Substitutions in a nanobody designed against a fungal kinesin light chain

The target is kinesin light chain from Sordariomycetes, possibly a single domain of it: MGDYLKAEGLMQRAVRIRIKVLGHEHHDTLTSMNNLALTYRNQGRWKEAEKLQVQVMETRRSVLGEEHPSTLASMDNLAFIWKDQKRWDDVTQLLQDCARRRKKVLGINHPDAVASASALLKWKLDFT

The starting nanobody, numbered sequentially rather than by an antibody scheme: EVQLVESGGGLVQAGGSLRLSCVASGITVRFRTLAWYRQPPGNERDWVATIRYGGTDYADSVKGRFTVSRDNAKNTLYLQMNSLEPEDTATYYCWDSLEDIWGQGTLVTVSS

Structure prediction before any mutation:
Amino acid sequence: MGDYLKAEGLMQRAVRIRIKVLGHEHHDTLTSMNNLALTYRNQGRWKEAEKLQVQVMETRRSVLGEEHPSTLASMDNLAFIWKDQKRWDDVTQLLQDCARRRKKVLGINHPDAVASASALLKWKLDFT
Amino acid sequence: EVQLVESGGGLVQAGGSLRLSCVASGITVRFRTLAWYRQPPGNERDWVATIRYGGTDYADSVKGRFTVSRDNAKNTLYLQMNSLEPEDTATYYCWDSLEDIWGQGTLVTVSS
């Protein structure tokens, strides 16, 4: 309990400082926000996690494009947050979209495309 | 800042159709769980329809007559209302579940 609260406080400070020093769209700022979202997710604070992850994903989409590896990684992280909320249809659709885009951009045999396809298959099998 | 603005309400005869719009700013509708609610005169707000990334859900009273959809390019949520009945008379609101933000509403009046 205390360790999570202390880590959250330090991560919140890191996000504020990086926004001020580097700007909202800077890679290091987005990484800090992503790490804070993971902390909120681990605490079961799914709304806070989702807010930050959507913000990171949309910023990456705007700056880097919809099919950029970092944008797609943010979509994977959102899927995990939705999974913790038991939003099965949303998770399925998002993982399908990620796998499709990675296959298109990287090719069916690329390790990241294979990992995305495998994650989707595992997800579907876990709920049959 | 997050803002939702509804439009498209008006007076329509029973059996008619209307399409409501909810334009969003400060959020991107694509990944959001958004909903339509309605408040009949003198009553509490009732849930009408929800759109999620992976699907849609409808209240039993509107199922088959109403369709919720979104246009990601225009950042807009829609409610297509067909076969309107006087009981559908209400102020219709859009709602963003993540920010817990409501629009100001648009009035739909269905006359006999």
């Amino acid at each position: 309990m205390g360790d999570y609260l202390k880590a959250e406080g330090l991560m919140q400070r890191a996000v504020r400082i990086r926004i001020k020093v580097l700007g909202h769209e800077h890679h290091d700022t987005l990484t800090s926000m992503n790490n804070l979202a993971l902390t909120y997710r681990n605490q079961g604070r799914w709304k806070e996690a989702e807010k930050l992850q959507v913000q990171v994903m949309e910023t990456r989409r705007s700056v880097l494009g919809e099919e950029h590896p970092s944008t797609l990684a943010s979509m994977d992280n959102l899927a995990f947050i939705w999974k913790d909320q038991k939003r099965w249809d949303d998770v399925t659709q998002l993982l399908q979209d990620c796998a499709r885009r990675r296959k298109k951009v990287l090719g069916i045999n690329h390790p990241d495309a294979v990992a995305s396809a495998s994650a989707l298959l595992k997800w579907k099998l876990d709920f049959t | 800042e997050v803002q939702l603005v509804e439009s498209g309400g008006g007076l329509v005869q029973a059996g008619g159709s209307l399409r409501l719009s909810c334009v969003a700013s400060g959020i991107t509708v694509r990944f959001r769980t958004l909903a339509w609610y309605r408040q009949p005169p003198g009553n509490e707000r009732d849930w009408v329809a929800t759109i999620r990334y992976g699907g849609t859900d409808y209240a039993d009273s509107v199922k088959g007559r109403f369709t919720v959809s979104r246009d990601n390019a225009k950042n807009t949520l829609y409610l297509q209302m067909n076969s309107l009945e006087p009981e559908d008379t209400a102020t219709y609101y859009c709602w963003d579940s993540l920010e817990d933000i409501w629009g100001q509403g648009t009035l739909v009046t269905v006359s006999s």

Nothing here has been assayed, so all structures and effects on binding are computed predictions.

Step 1 makes F31->Y in CDR1 and G54->A in CDR2. For the binder carrying both, the predicted association is favored over the starting design. F31 packs on target M57 and E58, whereas Y31 packs on M57 and L94. A54 keeps the glycine's backbone hydrogen bond to target D90 and adds packing against D89, D90 and Q93, plausibly by filling a small gap. Binder T28 also gains a hydrogen bond to target E58. Neither substitution can be credited alone, and the pair becomes the template.

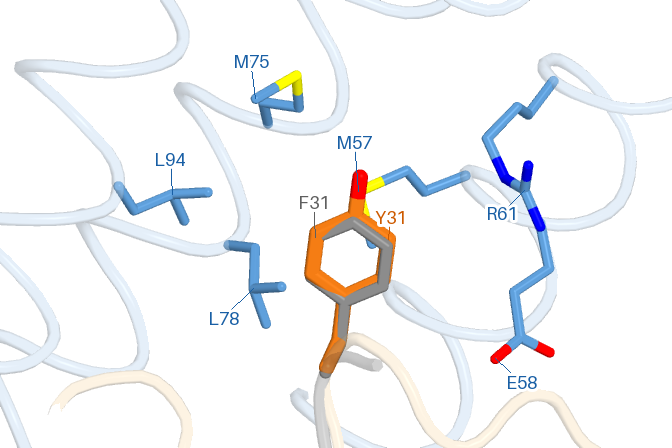
F31->Y near target M57, E58 and L94, with the old side chain gray, the new one orange and target residues blue. Dashes in these pictures mark polar contacts in a single prediction; some don't hold up in repeat predictions, and the text doesn't count them.

Step 2 tries Y53->F and A54->I, both in CDR2. The variant shows a large loss of predicted affinity and has no reliable pose. In the template, Y53 rests against target W82, D90, Q93 and L94 and hydrogen-bonds to D97. Phenylalanine lacks the hydroxyl for that bond, and isoleucine may crowd the space that A54 fills. The template stays.

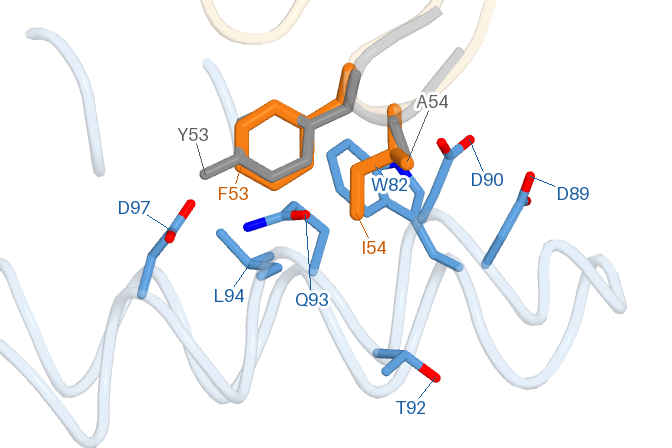
Y53->F and A54->I overlaid on the template's pose, near target W82, D90, Q93 and D97.

Step 3 combines Y53->W with L98->F in CDR3. The modelled effect on binding is strongly unfavorable, and the binder cannot be placed with confidence. Template L98 packs on target E50, K51 and V54. Both replacements are bulkier, so either could disturb a close fit.

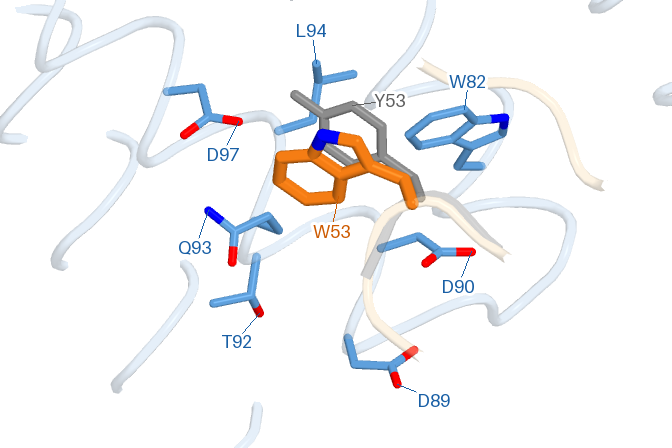
Y53->W overlaid on the template's pose, near target W82, L94 and D97.

Step 4 pairs T28->L in CDR1 with Y53->F. The prediction is that this is probably a worse binder. L28 still packs on target E58 but cannot supply threonine's hydrogen bond. F53 keeps the packing on target W82, D90, Q93 and L94 but loses the bond to D97. Hydroxyls facing acidic residues appear to matter, though the cost cannot be divided between the sites.

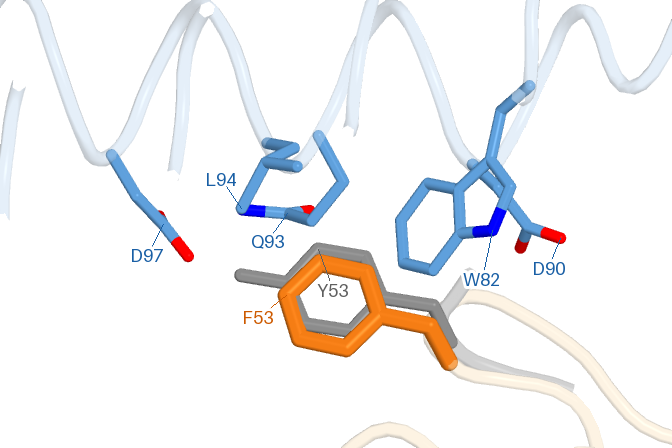
Y53->F among target W82, D90, Q93, L94 and D97.

In step 5, if we introduce Y53->P and L98->N, we expect much looser binding. No dependable pose emerges. Proline removes the aromatic ring and hydroxyl and constrains the CDR2 backbone, while asparagine puts a polar amide where leucine meets target V54. Either could account for the loss.

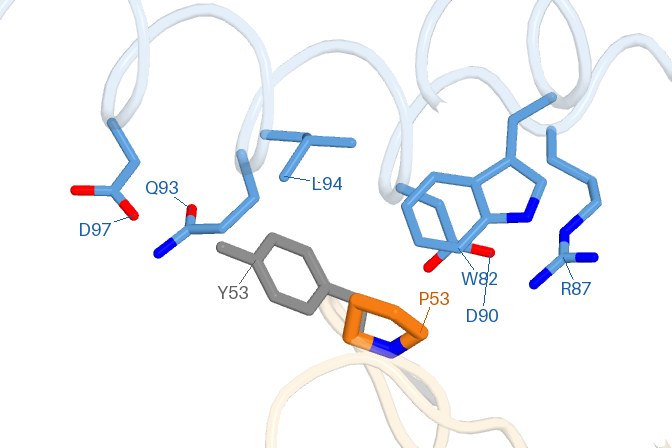
Y53->P near target W82, L94 and D97.

Step 6 makes R32->W in CDR1 and Y53->L. With these, the predicted association is heavily disfavored relative to the template, and the pose is uncertain. Tryptophan cannot replace the salt bridge from R32 to target E58, and leucine offers neither tyrosine's flat ring nor its bond to target D97.

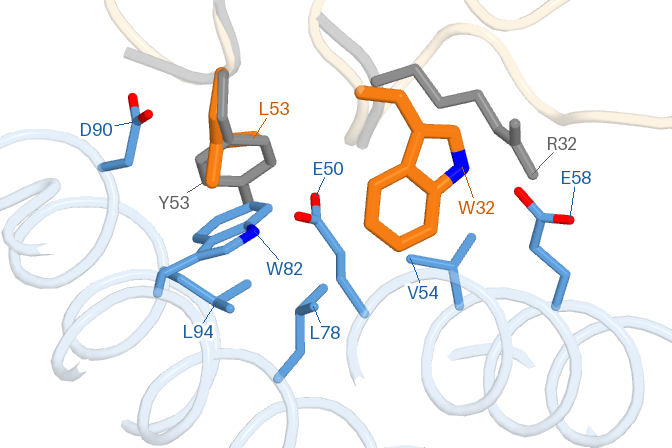
R32->W and Y53->L overlaid on the template's pose, near target V54, E58, W82 and L94.

Step 7 tests L98->G alone, and predicted affinity falls sharply. Leucine's packing on target E50, K51 and V54 shrinks to a glancing contact with K51. Binder T28 loses its hydrogen bond to target E58, and a new salt bridge from binder R30 to target D97 does not compensate. The leucine side chain seems to anchor CDR3, and glycine may also make the loop more mobile.

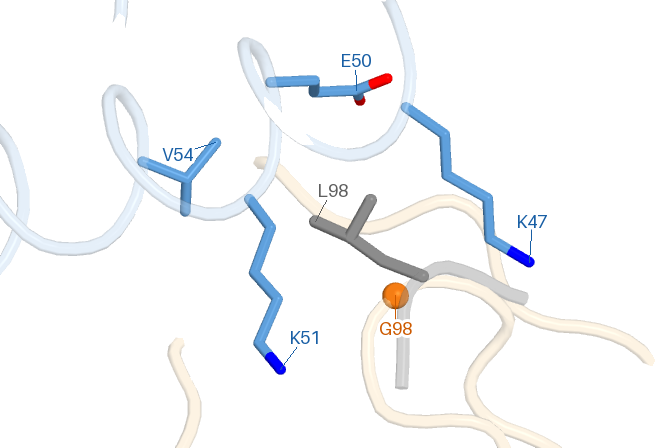
L98->G beside target K47, E50, K51 and V54.

Step 8 tests A54->T alone. The computed effect is strongly unfavorable, with no trustworthy pose. Alanine sits against target D89, D90 and Q93, close enough for its backbone to bond to D90. Threonine is only modestly larger but branches next to the backbone, so the result suggests very little spare room.

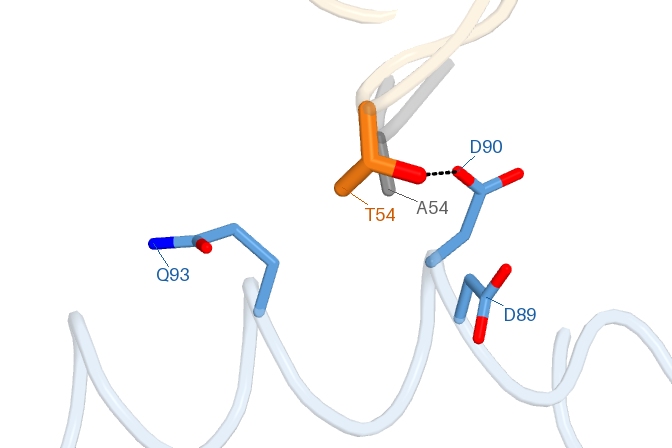
A54->T beside target D89, D90 and Q93.

Step 9 makes A54->F and G55->V in CDR2. The variant is predicted to be a much worse binder. F54 retains alanine's contacts with target D89, D90 and Q93, and V55 makes a backbone hydrogen bond to D90, which G55 only grazes. These contacts do not explain the loss. The pose shifts, however, perhaps because the loop has to accommodate the added bulk.

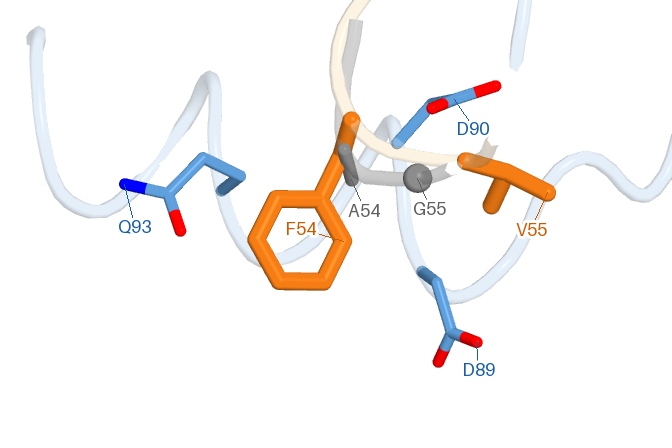
A54->F and G55->V beside target D89, D90 and Q93.

In step 10, if we introduce Y31->F and R52->L, the expected result is far looser binding, without a credible pose. Y31, which packs on target M57 and L94, gives up only its hydroxyl. R52 in CDR2 gives up the charge behind its salt bridges to target D89 and D90. That is the larger chemical change, but the step does not isolate it.

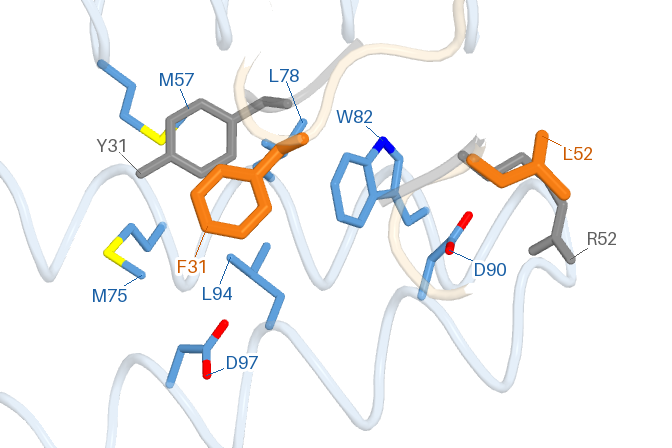
Y31->F and R52->L overlaid on the template's pose, near target M57, D90 and L94.

Step 11 combines R30->Q in CDR1 with L98->R. The modelled association is strongly disfavored, and the binder's placement is unresolved. R30 has a mixed environment, forming a salt bridge to target E66 while lying near the like charges of R61 and R101. Glutamine removes both attraction and repulsion. Arginine at binder position 98 would bring positive charge toward target K51 and replace leucine's nonpolar packing, a plausible but unproven cause.

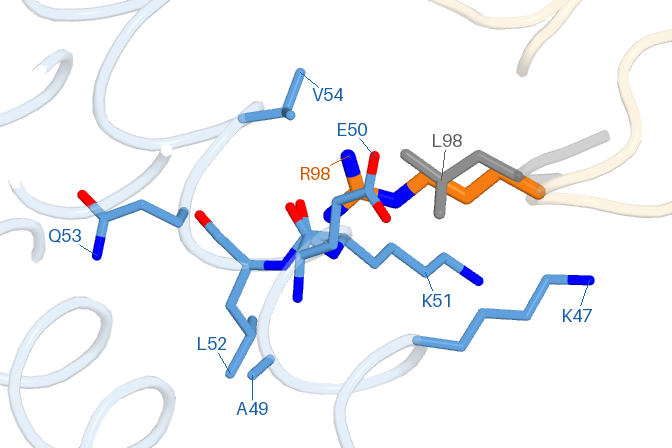
L98->R overlaid on the template's pose, near target K47, E50, K51 and V54.

Step 12 makes Y31->L and Y53->T, giving a large predicted drop in affinity and no settled pose. Both aromatic rings are gone, one from beside target M57 and L94, the other from beside W82 and L94. Threonine has a hydroxyl but is probably too short to reach target D97.

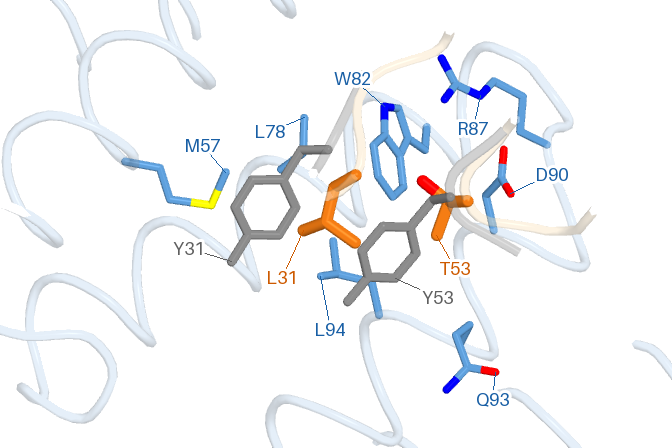
Y31->L and Y53->T overlaid on the template's pose, near target M57, W82 and L94.

Step 13 pairs T28->Y with Y53->K. The computed effect is again very unfavorable, and the pose is doubtful. Tyrosine is much larger than the threonine that bonds to target E58. Lysine could in principle pair with target D90 or D97, but it is a poor substitute for a ring packed against W82 and L94.

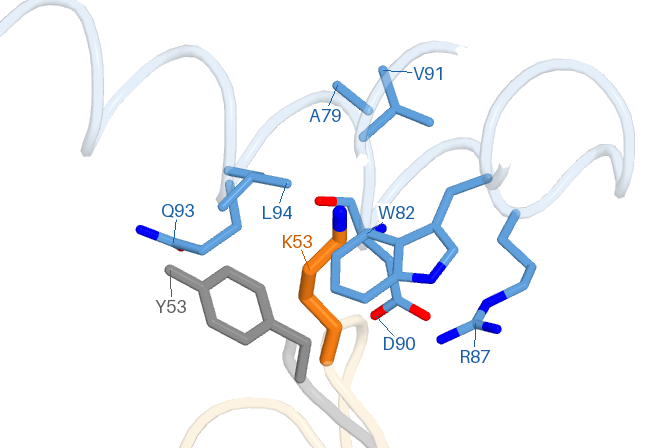
Y53->K overlaid on the template's pose, near target W82, D90 and L94.

Step 14 tests S97->E in CDR3. By prediction, this is probably a better binder. S97 makes a backbone hydrogen bond to target K47, whereas E97 only brushes that lysine, and binder R52 loses its salt bridge to target D90. The direct contacts do not account for the gain, although a negative charge near K47 may help at longer range. This variant becomes the template.

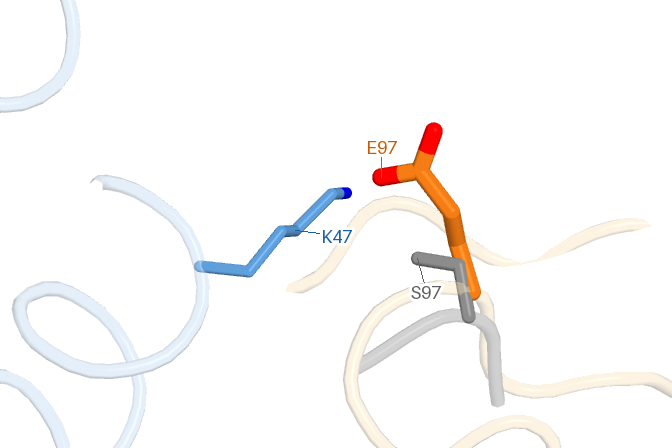
S97->E beside target K47.

In step 15, if we introduce Y53->W alone, we expect much weaker binding. W53 still packs on target W82, D90, Q93 and L94, but the hydrogen bond to D97 disappears. A larger aromatic surface apparently cannot make up for a well-placed hydroxyl.

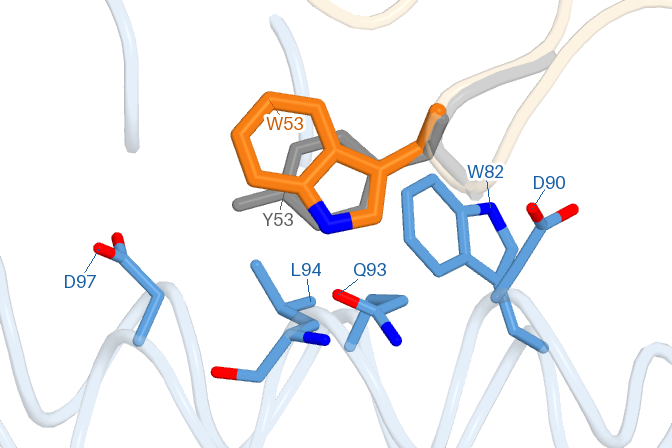
Y53->W among target W82, D90, Q93, L94 and D97.

Step 16 tests Y53->I alone, and the predicted association is strongly disfavored relative to the template. Isoleucine also packs on the same target residues without bonding to D97. Binder R52 and L98 gain packing on target D90 and V54 respectively, while binder Y31 loses target L78 and A54 loses Q93. Nonpolar packing alone seems insufficient at position 53.

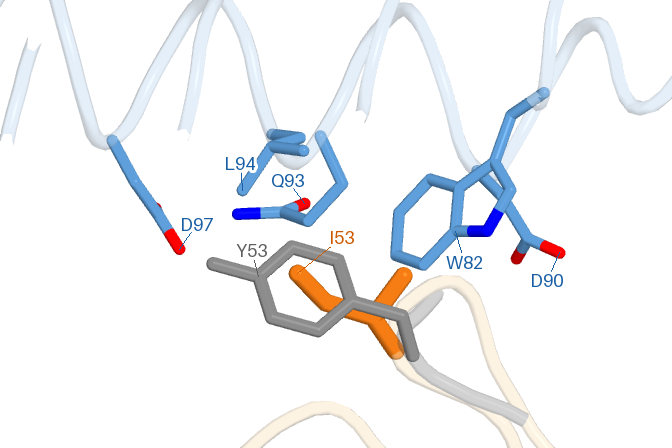
Y53->I among target W82, D90, Q93, L94 and D97.

Step 17 makes E99->D in CDR3, and predicted affinity is about unchanged. E99 packs on target K51, while the shorter D99 forms a salt bridge with it. Binder R32 gains a salt bridge to target E58, and Y31 loses contact with L78. These changes may offset one another, and either acid seems acceptable here. The template keeps E99.

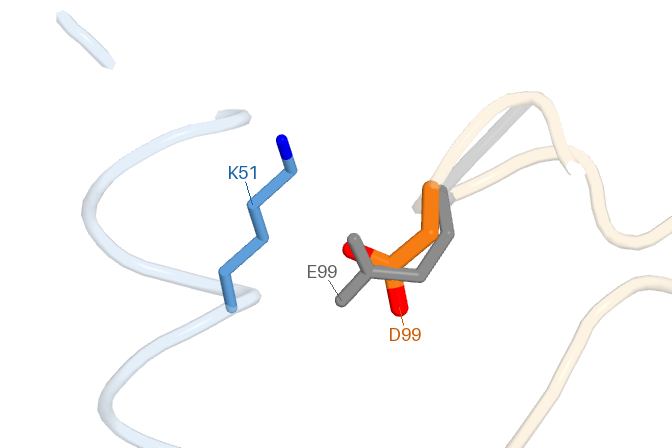
E99->D beside target K51.

Step 18 combines R30->I with E99->D. The modelled effect on binding is favorable. I30 has no persistent target contact, so the salt bridge to E66 goes, along with the repulsion from R61 and R101. D99 now makes only faint contact with target K51. Binder Y31 gains packing on target R61 but loses L78, R32 packs on V54 and pairs with E58, and T28 loses a hydrogen bond to E58. Since E99->D alone is neutral, R30->I is the likelier source of the gain, perhaps through relief of charge repulsion. Both substitutions are kept.

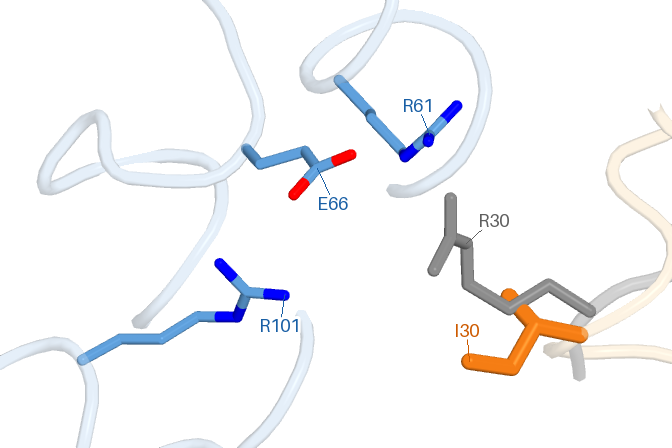
R30->I near target R61, E66 and R101.

The best design overall carries R30->I, F31->Y, G54->A, S97->E and E99->D. It is predicted to bind far better than the starting nanobody, with a confidently modelled interface.

Final sequence: EVQLVESGGGLVQAGGSLRLSCVASGITVIYRTLAWYRQPPGNERDWVATIRYAGTDYADSVKGRFTVSRDNAKNTLYLQMNSLEPEDTATYYCWDELDDIWGQGTLVTVSS

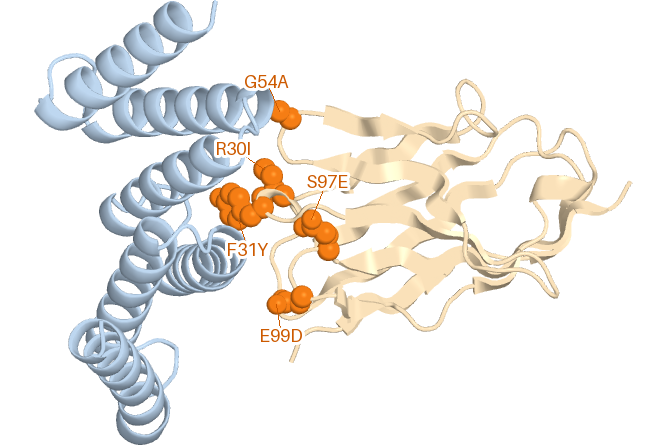
The final complex, with the target pale blue, the binder pale orange and the side chains that differ from the start as orange spheres.

The predictions favor a binder that meets this helical surface with closely fitted packing and well-placed polar groups. The clearest preference is tyrosine at binder position 53, with its ring against target W82 and L94 and its hydroxyl bonded to D97. Every variant replacing it fares worse, including the single substitutions to tryptophan and isoleucine. Position 54 suits a small residue, with alanine fitting against target D89, D90 and Q93 and bonding to D90 through its backbone. Branched or bulky side chains are best avoided there.

In CDR3, the predictions favor leucine at 98 to cover target E50, K51 and V54, flanked by acidic residues facing the target's lysines. Binder E97 forms a salt bridge with target K47 in the final model, and position 99 accepts glutamate or aspartate.

In CDR1, the favored arrangement has T28 against target E58, Y31 on M57 and R61, and R32 packing on V54 while pairing with E58, although none of these positions is tested alone. A positive charge at binder position 30, near target R61 and R101, is probably best avoided, even at the cost of the salt bridge to E66.